Side-chain changes in a minibinder against creatinase

The surface of creatinase that this binder covers is built around an exposed β-strand, with a largely hydrophobic patch beside it and the N-terminal segment of the chain close by. The binder, a miniprotein of 88 residues, is studied here through successive variants, each made from the running best and compared with it. All structures and effects on binding are computed estimates, and none has been tested by experiment.

The target sequence, possibly a single domain of the enzyme, is: MTARQLQVGDILSLNTFPMISGYYTALERTMFVREVDEASLKVWEANVATHEYGMSLLKPGVSCAEVTQKINAFLEERNLLQYRTFGYGHSFGVLSHYYGREAGLELREDIDTVLEPGHVVSMEPMLTIPEGQPGAGGYREHDILVIGEDGAEDITGYPYGPSFNVVG

The starting binder, which is the first running best, is: LRVYIYDFDDGNVYEYESENNDDYIRILRDYFGSDPLFEPILARVVPFFPPAAEYLEIEIYDNRERDDDDDDYFGFRRLRRVIFEFDN

Folding the sequences together gives this model.
Amino acid sequence: MTARQLQVGDILSLNTFPMISGYYTALERTMFVREVDEASLKVWEANVATHEYGMSLLKPGVSCAEVTQKINAFLEERNLLQYRTFGYGHSFGVLSHYYGREAGLELREDIDTVLEPGHVVSMEPMLTIPEGQPGAGGYREHDILVIGEDGAEDITGYPYGPSFNVVG
Amino acid sequence: LRVYIYDFDDGNVYEYESENNDDYIRILRDYFGSDPLFEPILARVVPFFPPAAEYLEIEIYDNRERDDDDDDYFGFRRLRRVIFEFDN
């Protein structure tokens, strides 16, 4: 038995699940305790760039598969696709984010669902760097967006990235 | 305000009640005071949620330490789950 105490330079994931007016939402932030080493910073910045690119693709008329393929290409160009973990996002329903997945709106290669105004979709690319490599660990930012007439509005409201989430 | 703190290192659940939603800062200090890094992290996150929030669950994972028994994040170690049930 060993109590885990946080140490400077630790990478954390904060997963949050608020309920607001009966609707469940979610967000996740990568955080570092006080300092971030150079290798981890590079991975974190790359994942943030992936996250921002992915959010920029969300608009009515695009399919989930198309968004996914573009994010895959973005990561491939940076030699990071091999570190991708999970899909890039999914819809949200009244009951939970699992309900949205059951409705067939998930940002994965095999999902042809077309985004429409009023859809609520997460953007959550994750990179996982294996043990023994510089920057080892898991990196994810999870935001919630509402599809509008021309793009999507990020309604999450909590800042992400190294400018905000080196904490302590 | 009700707060439940699940400590996955010792296996205990710590429970606290208050008539004032704003007491969450004091509760976090009371339970995390011996680890000066946890309380500031949680105190940073909670104020960003809207005042109408009825429920907030926060899970904190160590994303450098694998835990093969927890599949939620491909086996990263869960450190704490904190549940806030707000009075609205």

At the outset, the binder's third strand pairs through backbone hydrogen bonds with the target strand that runs from Ile11 to Met19. Its second helix lies across the target's Leu6, Leu14, Pro18, Tyr158 and Val167, while its loops and fourth strand reach toward the target's Arg4 and Gly138.

The first variant is Asp35Ile, in a binder loop where the aspartate only grazes the target's Arg4, Gln5 and Leu6. Its predicted affinity probably stays level with the running best. The isoleucine finds no lasting partner, so a marginal polar contact seems to be given up at little cost in this setting. The mutation is not kept.

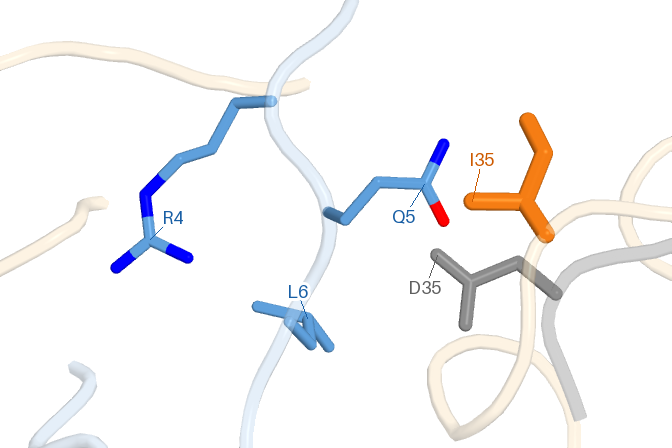
Asp35Ile beside the target's Arg4, Gln5 and Leu6, with the old side chain in gray, the new one in orange and target residues in blue. These views use one predicted model apiece and draw its polar contacts as dashes; only those that persist from model to model count as bonds in the text.

In Phe49Ser+Leu56Val+Glu57Lys, the helical phenylalanine originally rests on the target's Pro18 and Leu27, while on the third strand the leucine meets Pro18 and the glutamate pairs with Phe17. If these mutations were made, modelled binding would probably be much the same. Ser49 loses the aromatic packing, but Val56 and Lys57 preserve their predecessors' contacts. Strand pairing relies on the backbone, which may explain why even a charge reversal is tolerated. The starting design stays in place.

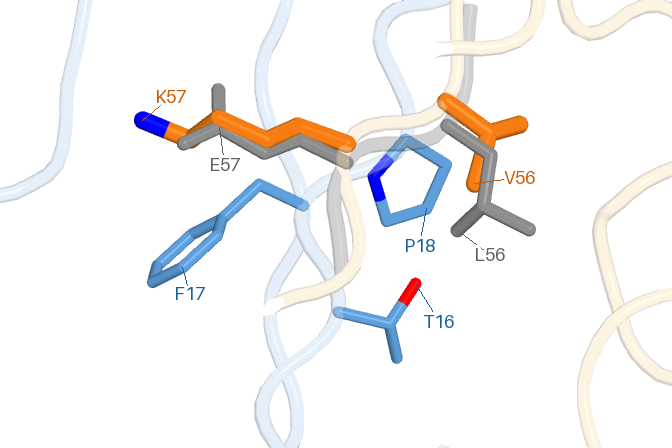
Glu57Lys and Leu56Val with the target's Thr16, Phe17 and Pro18.

Ile41Thr+Tyr61Phe+Asp62Pro replaces a helical isoleucine lying against the target's Leu14 and Val167, a tyrosine whose backbone pairs with Ser13, and an aspartate that forms a salt bridge with Arg4. Per the model, the combination probably does not alter affinity. The binder shifts on the target: Thr41 makes only glancing contacts, the salt bridge disappears, and Phe61 pairs with the target's Ile11 instead. New packing by the binder's Leu42 and Val45 may offset these losses. None of the mutations is retained.

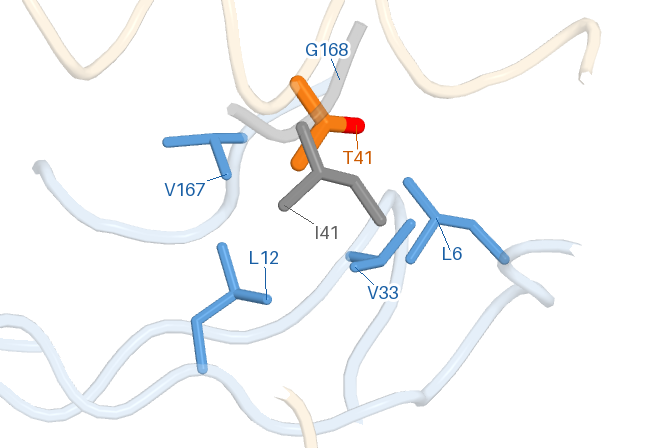
Ile41Thr near the target's Leu6, Leu12, Val33, Val167 and Gly168, with the old binder laid onto the new pose.

Asp9Ile+Ile58Ser+Ile60His alters a loop aspartate that touches the target's Ala3 and hydrogen-bonds to the backbone of Arg4, together with two strand isoleucines that rest on the target's Leu14. This variant's computed affinity probably sinks below the running best, and it is discarded. The binder adopts a different pose, in which Ile9 still meets Arg4 but Ser58 and His60 have no stable partners. Polar side chains plausibly suit the greasy surface of Leu14 poorly, although the lost hydrogen bond could also contribute.

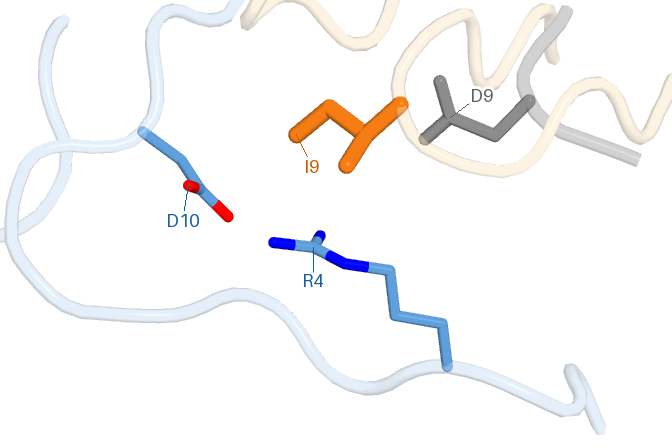
Asp9Ile near the target's Arg4 and Asp10, with the old binder laid onto the new pose.

Leu37Tyr+Phe48Pro changes two residues of the second helix: a leucine contacting the target's Leu6, Gln7, Val33 and Arg34, and a phenylalanine contacting its Tyr158 and Pro159. With both substitutions, predicted binding would probably be unaffected. Tyr37 covers most of what the leucine did, whereas Pro48 no longer holds on to the target. The site at 37 appears to have room for a ring, and the packing at 48 may be dispensable. The running best is unchanged.

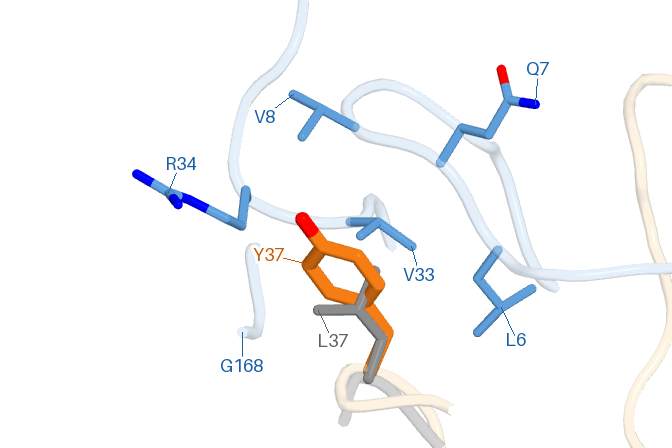
Leu37Tyr among the target's Leu6, Gln7, Val8, Val33, Arg34 and Gly168.

Asp35Glu+Ile41Phe returns to the aspartate that skims the target's N-terminal segment and the isoleucine over its Leu14 and Val167. The model suggests that the pair probably leaves affinity where it is. Glu35 makes no persistent contact, while Phe41 extends to the target's Leu12, Met31 and Val33. The binder's Val45 loses Leu14 at the same time, so the larger ring may be redistributing hydrophobic packing more than adding to it. Neither mutation is carried forward.

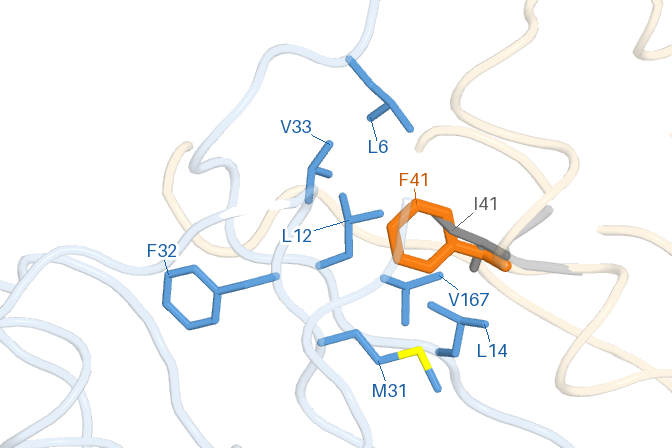
Ile41Phe with target residues including Leu12, Leu14, Met31, Val33 and Val167.

Phe38Ile+Tyr73Gln+Arg77Glu replaces a helical phenylalanine on the target's Leu6, a loop tyrosine hydrogen-bonded to its Arg140, and a fourth-strand arginine lying against its like-charged Arg4. The variant's modelled affinity probably matches the running best. None of the new side chains engages the target steadily, and the binder's Asp9 also lets go. Relief of the repulsion between the arginines might balance these losses, but the effects cannot be separated. The starting design again remains.

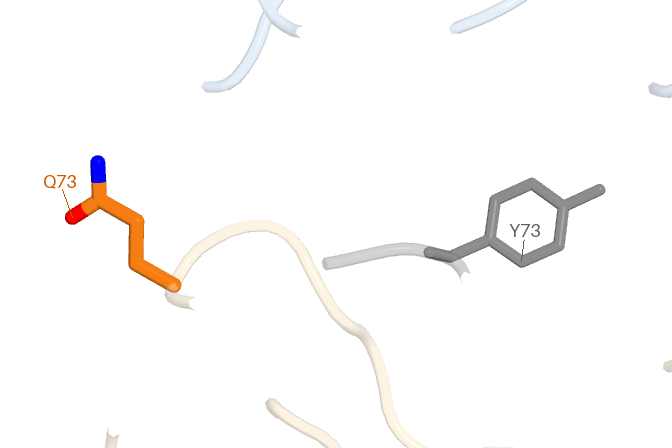
Tyr73Gln, with the old binder laid onto the new pose and no target residue near enough to be drawn.

Asp9Pro+Val45Tyr involves the aspartate at the target's Ala3 and Arg4, and a helical valine that touches only its Leu14. If both mutations were made, predicted binding would probably be improved, and this variant becomes the running best. Pro9 keeps the packing but gives up the hydrogen bond. Tyr45 spans the target's Leu14, Thr16, Met31 and Tyr158 and hydrogen-bonds to Thr16. A ring with a hydroxyl suits a hydrophobic patch containing a threonine, which makes it a plausible source of the gain, though it is not tested alone. In this design the binder's Ser34 and Asp35 also engage the target's Gln5, and Asp35 bonds to the backbone of Leu6.

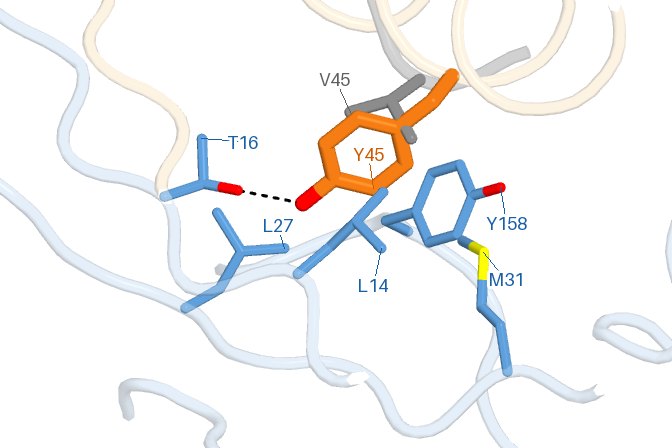
Val45Tyr with the target's Leu14, Thr16, Leu27, Met31 and Tyr158.

Phe38Asn+Arg66Ser exchanges the ring on the target's Leu6 and a loop arginine that just brushes its Thr128. Per the model, this probably lowers affinity, and the pair is dropped. Asn38 hardly reaches Leu6, Ser66 has no partner, and the binder's Ser34 and Asp35 release the N-terminal segment. A small polar amide is a poor cover for leucine, but isoleucine at 38 lost that packing without evident cost, so the arginine may matter as well.

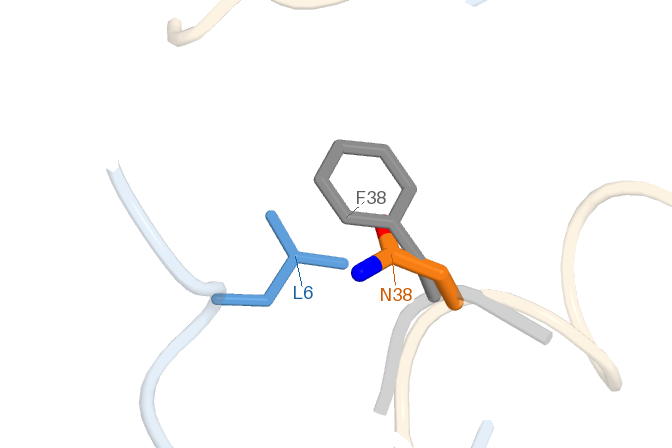
Phe38Asn beside the target's Leu6.

In Arg64Val+Leu79Phe+Arg80Lys, the loop residue Arg64 originally forms a salt bridge with the target's Asp37, hydrogen-bonds to Ser40 and the backbones of Gly9 and Ala136, and lies on Ile11. On the binder's fourth strand, Leu79 rests on the target's Arg4 and Arg80 skims it. The variant's computed affinity probably falls below the running best. Val64 only brushes the target's Ile11 and Gly137, Phe79 adds contact with Leu6, and Lys80 makes none that lasts. The likeliest cause is that a short apolar side chain cannot replace the arginine's polar network. The variant is set aside.

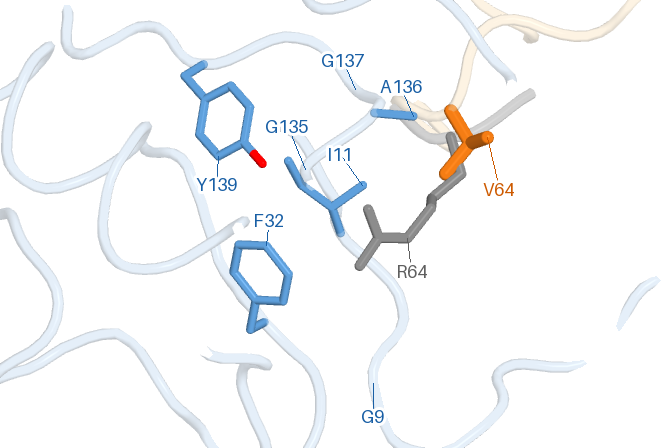
Arg64Val with target residues including Gly9, Ile11, Ala136 and Gly137.

Asp35Asn is a single mutation of the aspartate that now lies against the target's Gln5 and bonds to the backbone of Leu6. If it were made, modelled binding would probably be compromised. Asn35 packs on Leu6 without the hydrogen bond, and the binder's Ser34 and Tyr45 lose theirs to the target's Gln5 and Thr16. A carboxylate is the stronger acceptor, which may count now that the loop is engaged, whereas it was loose when isoleucine and glutamate were tolerated. Asp35 stays.

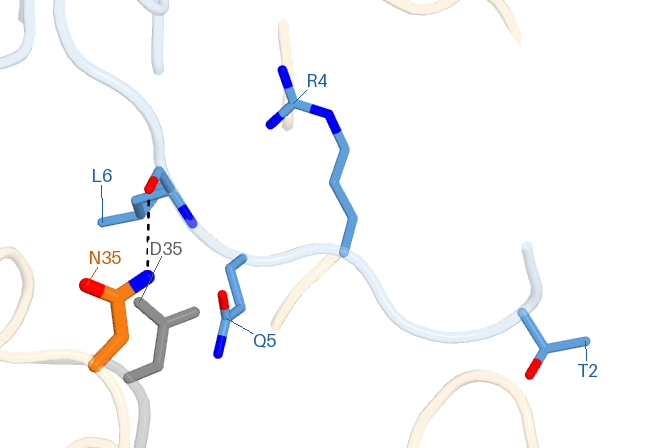
Asp35Asn with the target's Thr2, Arg4, Gln5 and Leu6.

Asp35Tyr+Phe76Gln changes the same aspartate and a fourth-strand phenylalanine seated on the target's Met126, Thr128, Gly137 and Gly138. According to the model, the pair probably weakens affinity. Tyr35 packs on the target's Ala3 and Gln5 but lacks the backbone bond, and Gln76 leaves the ring's site vacant. Glycines offer a flat surface that suits an aromatic ring, so either loss could be responsible. Both mutations are rejected.

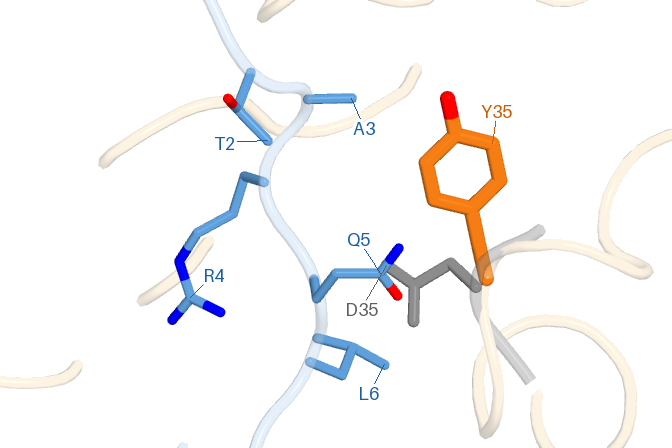
Asp35Tyr with the target's Thr2, Ala3, Arg4, Gln5 and Leu6.

Arg66Thr changes only the loop arginine at the margin of the target's Thr128. Its predicted affinity probably drops below the running best, so the arginine is retained. Thr66 has no steady partner, and elsewhere the binder's Ser34 and Phe49 lose the target's Gln5 and Pro18. Such a faint original contact does not explain the decline. Both variants that shorten this residue fare worse, perhaps through loop shape or longer-range electrostatics.

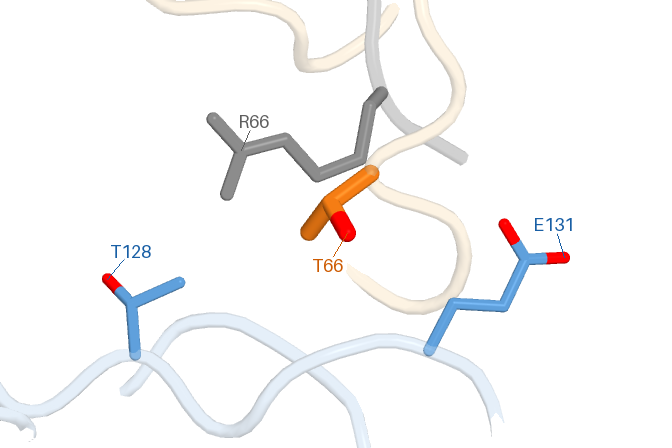
Arg66Thr near the target's Thr128 and Glu131.

Pro9Asp+Phe38Tyr+Tyr55Arg alters the proline on the target's Ala3 and Arg4, the phenylalanine on its Leu6, and a strand tyrosine that pairs with its Met19 and packs on Met19 and Tyr24. With these mutations, computed binding would probably be strengthened, and all three enter the running best. Asp9 regains its bond to the Arg4 backbone, Tyr38 keeps a ring on Leu6, and Arg55 preserves the Met19 contacts while hydrogen-bonding to Tyr24. Adding polar bonds while conserving most of the packing may account for the gain, but no single mutation can be credited.

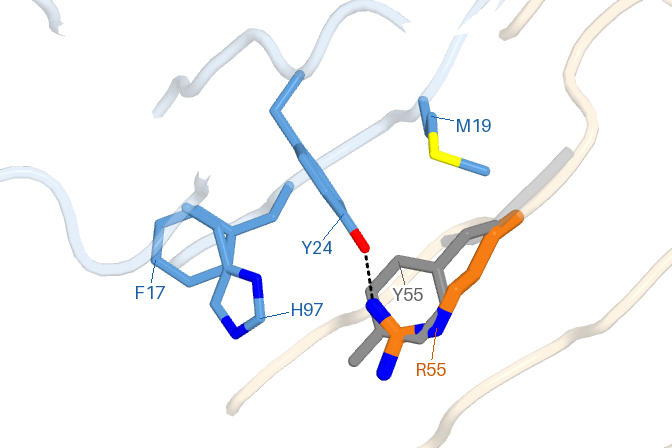
Tyr55Arg with the target's Phe17, Met19, Tyr24 and His97.

Pro50Ile replaces a proline in the second helix that touched the target's Ile20 at the outset but has no steady contact in the running best. Per the model, it probably boosts affinity, and it is kept. Ile50 likewise makes no lasting contact, but the binder's Ala52 now packs on the target's Ile20, Tyr61 on Ser13 and Phe74 on Glu28. The effect therefore seems indirect, possibly because removing the proline's backbone constraint lets the following loop settle.

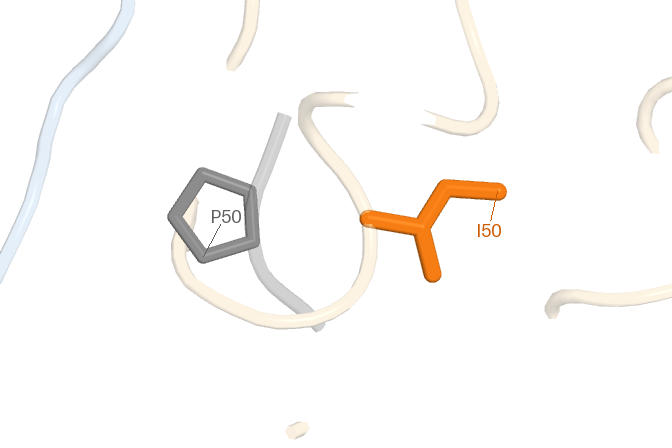
Pro50Ile, with the old binder laid onto the new pose and no target residue close enough to appear.

This last variant is the best overall. It carries Phe38Tyr+Val45Tyr+Pro50Ile+Tyr55Arg, with position 9 back at aspartate, and is predicted to bind far better than the starting design, through a confidently modelled interface.

Its sequence is: LRVYIYDFDDGNVYEYESENNDDYIRILRDYFGSDPLYEPILARYVPFFIPAAERLEIEIYDNRERDDDDDDYFGFRRLRRVIFEFDN

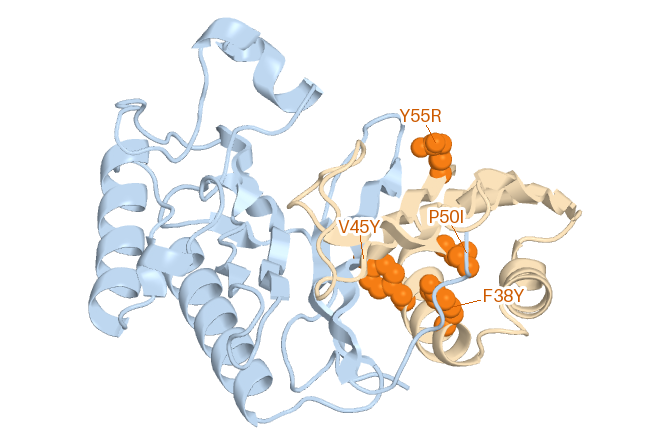
The final complex, with the target in pale blue, the binder in pale orange and the side chains that differ from the start as orange spheres.

The predictions favor a binder that pairs its backbone along the target's Ile11 to Met19 and covers the adjoining hydrophobic patch. On the binder, that means apolar residues at 58 and 60 over the target's Leu14, a tyrosine at 45 reaching Thr16, and aromatic rings at 38 and 76 over Leu6 and the Gly137–Gly138 surface. Around this core, they favor binder aspartates at 9 and 35 for the target's N-terminal backbone, an arginine at 64 for its Asp37 and Ser40, and arginines at 55 and 66, with isoleucine preferred to proline at 50. Binder positions 37, 41, 48, 49 and 57 appear more forgiving. Most of these preferences come from combined mutations, and only those at 35, 50 and 66 are isolated. The changes to avoid, on these predictions, are polar replacements at 58, 60 or 76, shortening Arg64 or Arg66, and replacing Asp35 once its loop has engaged the target.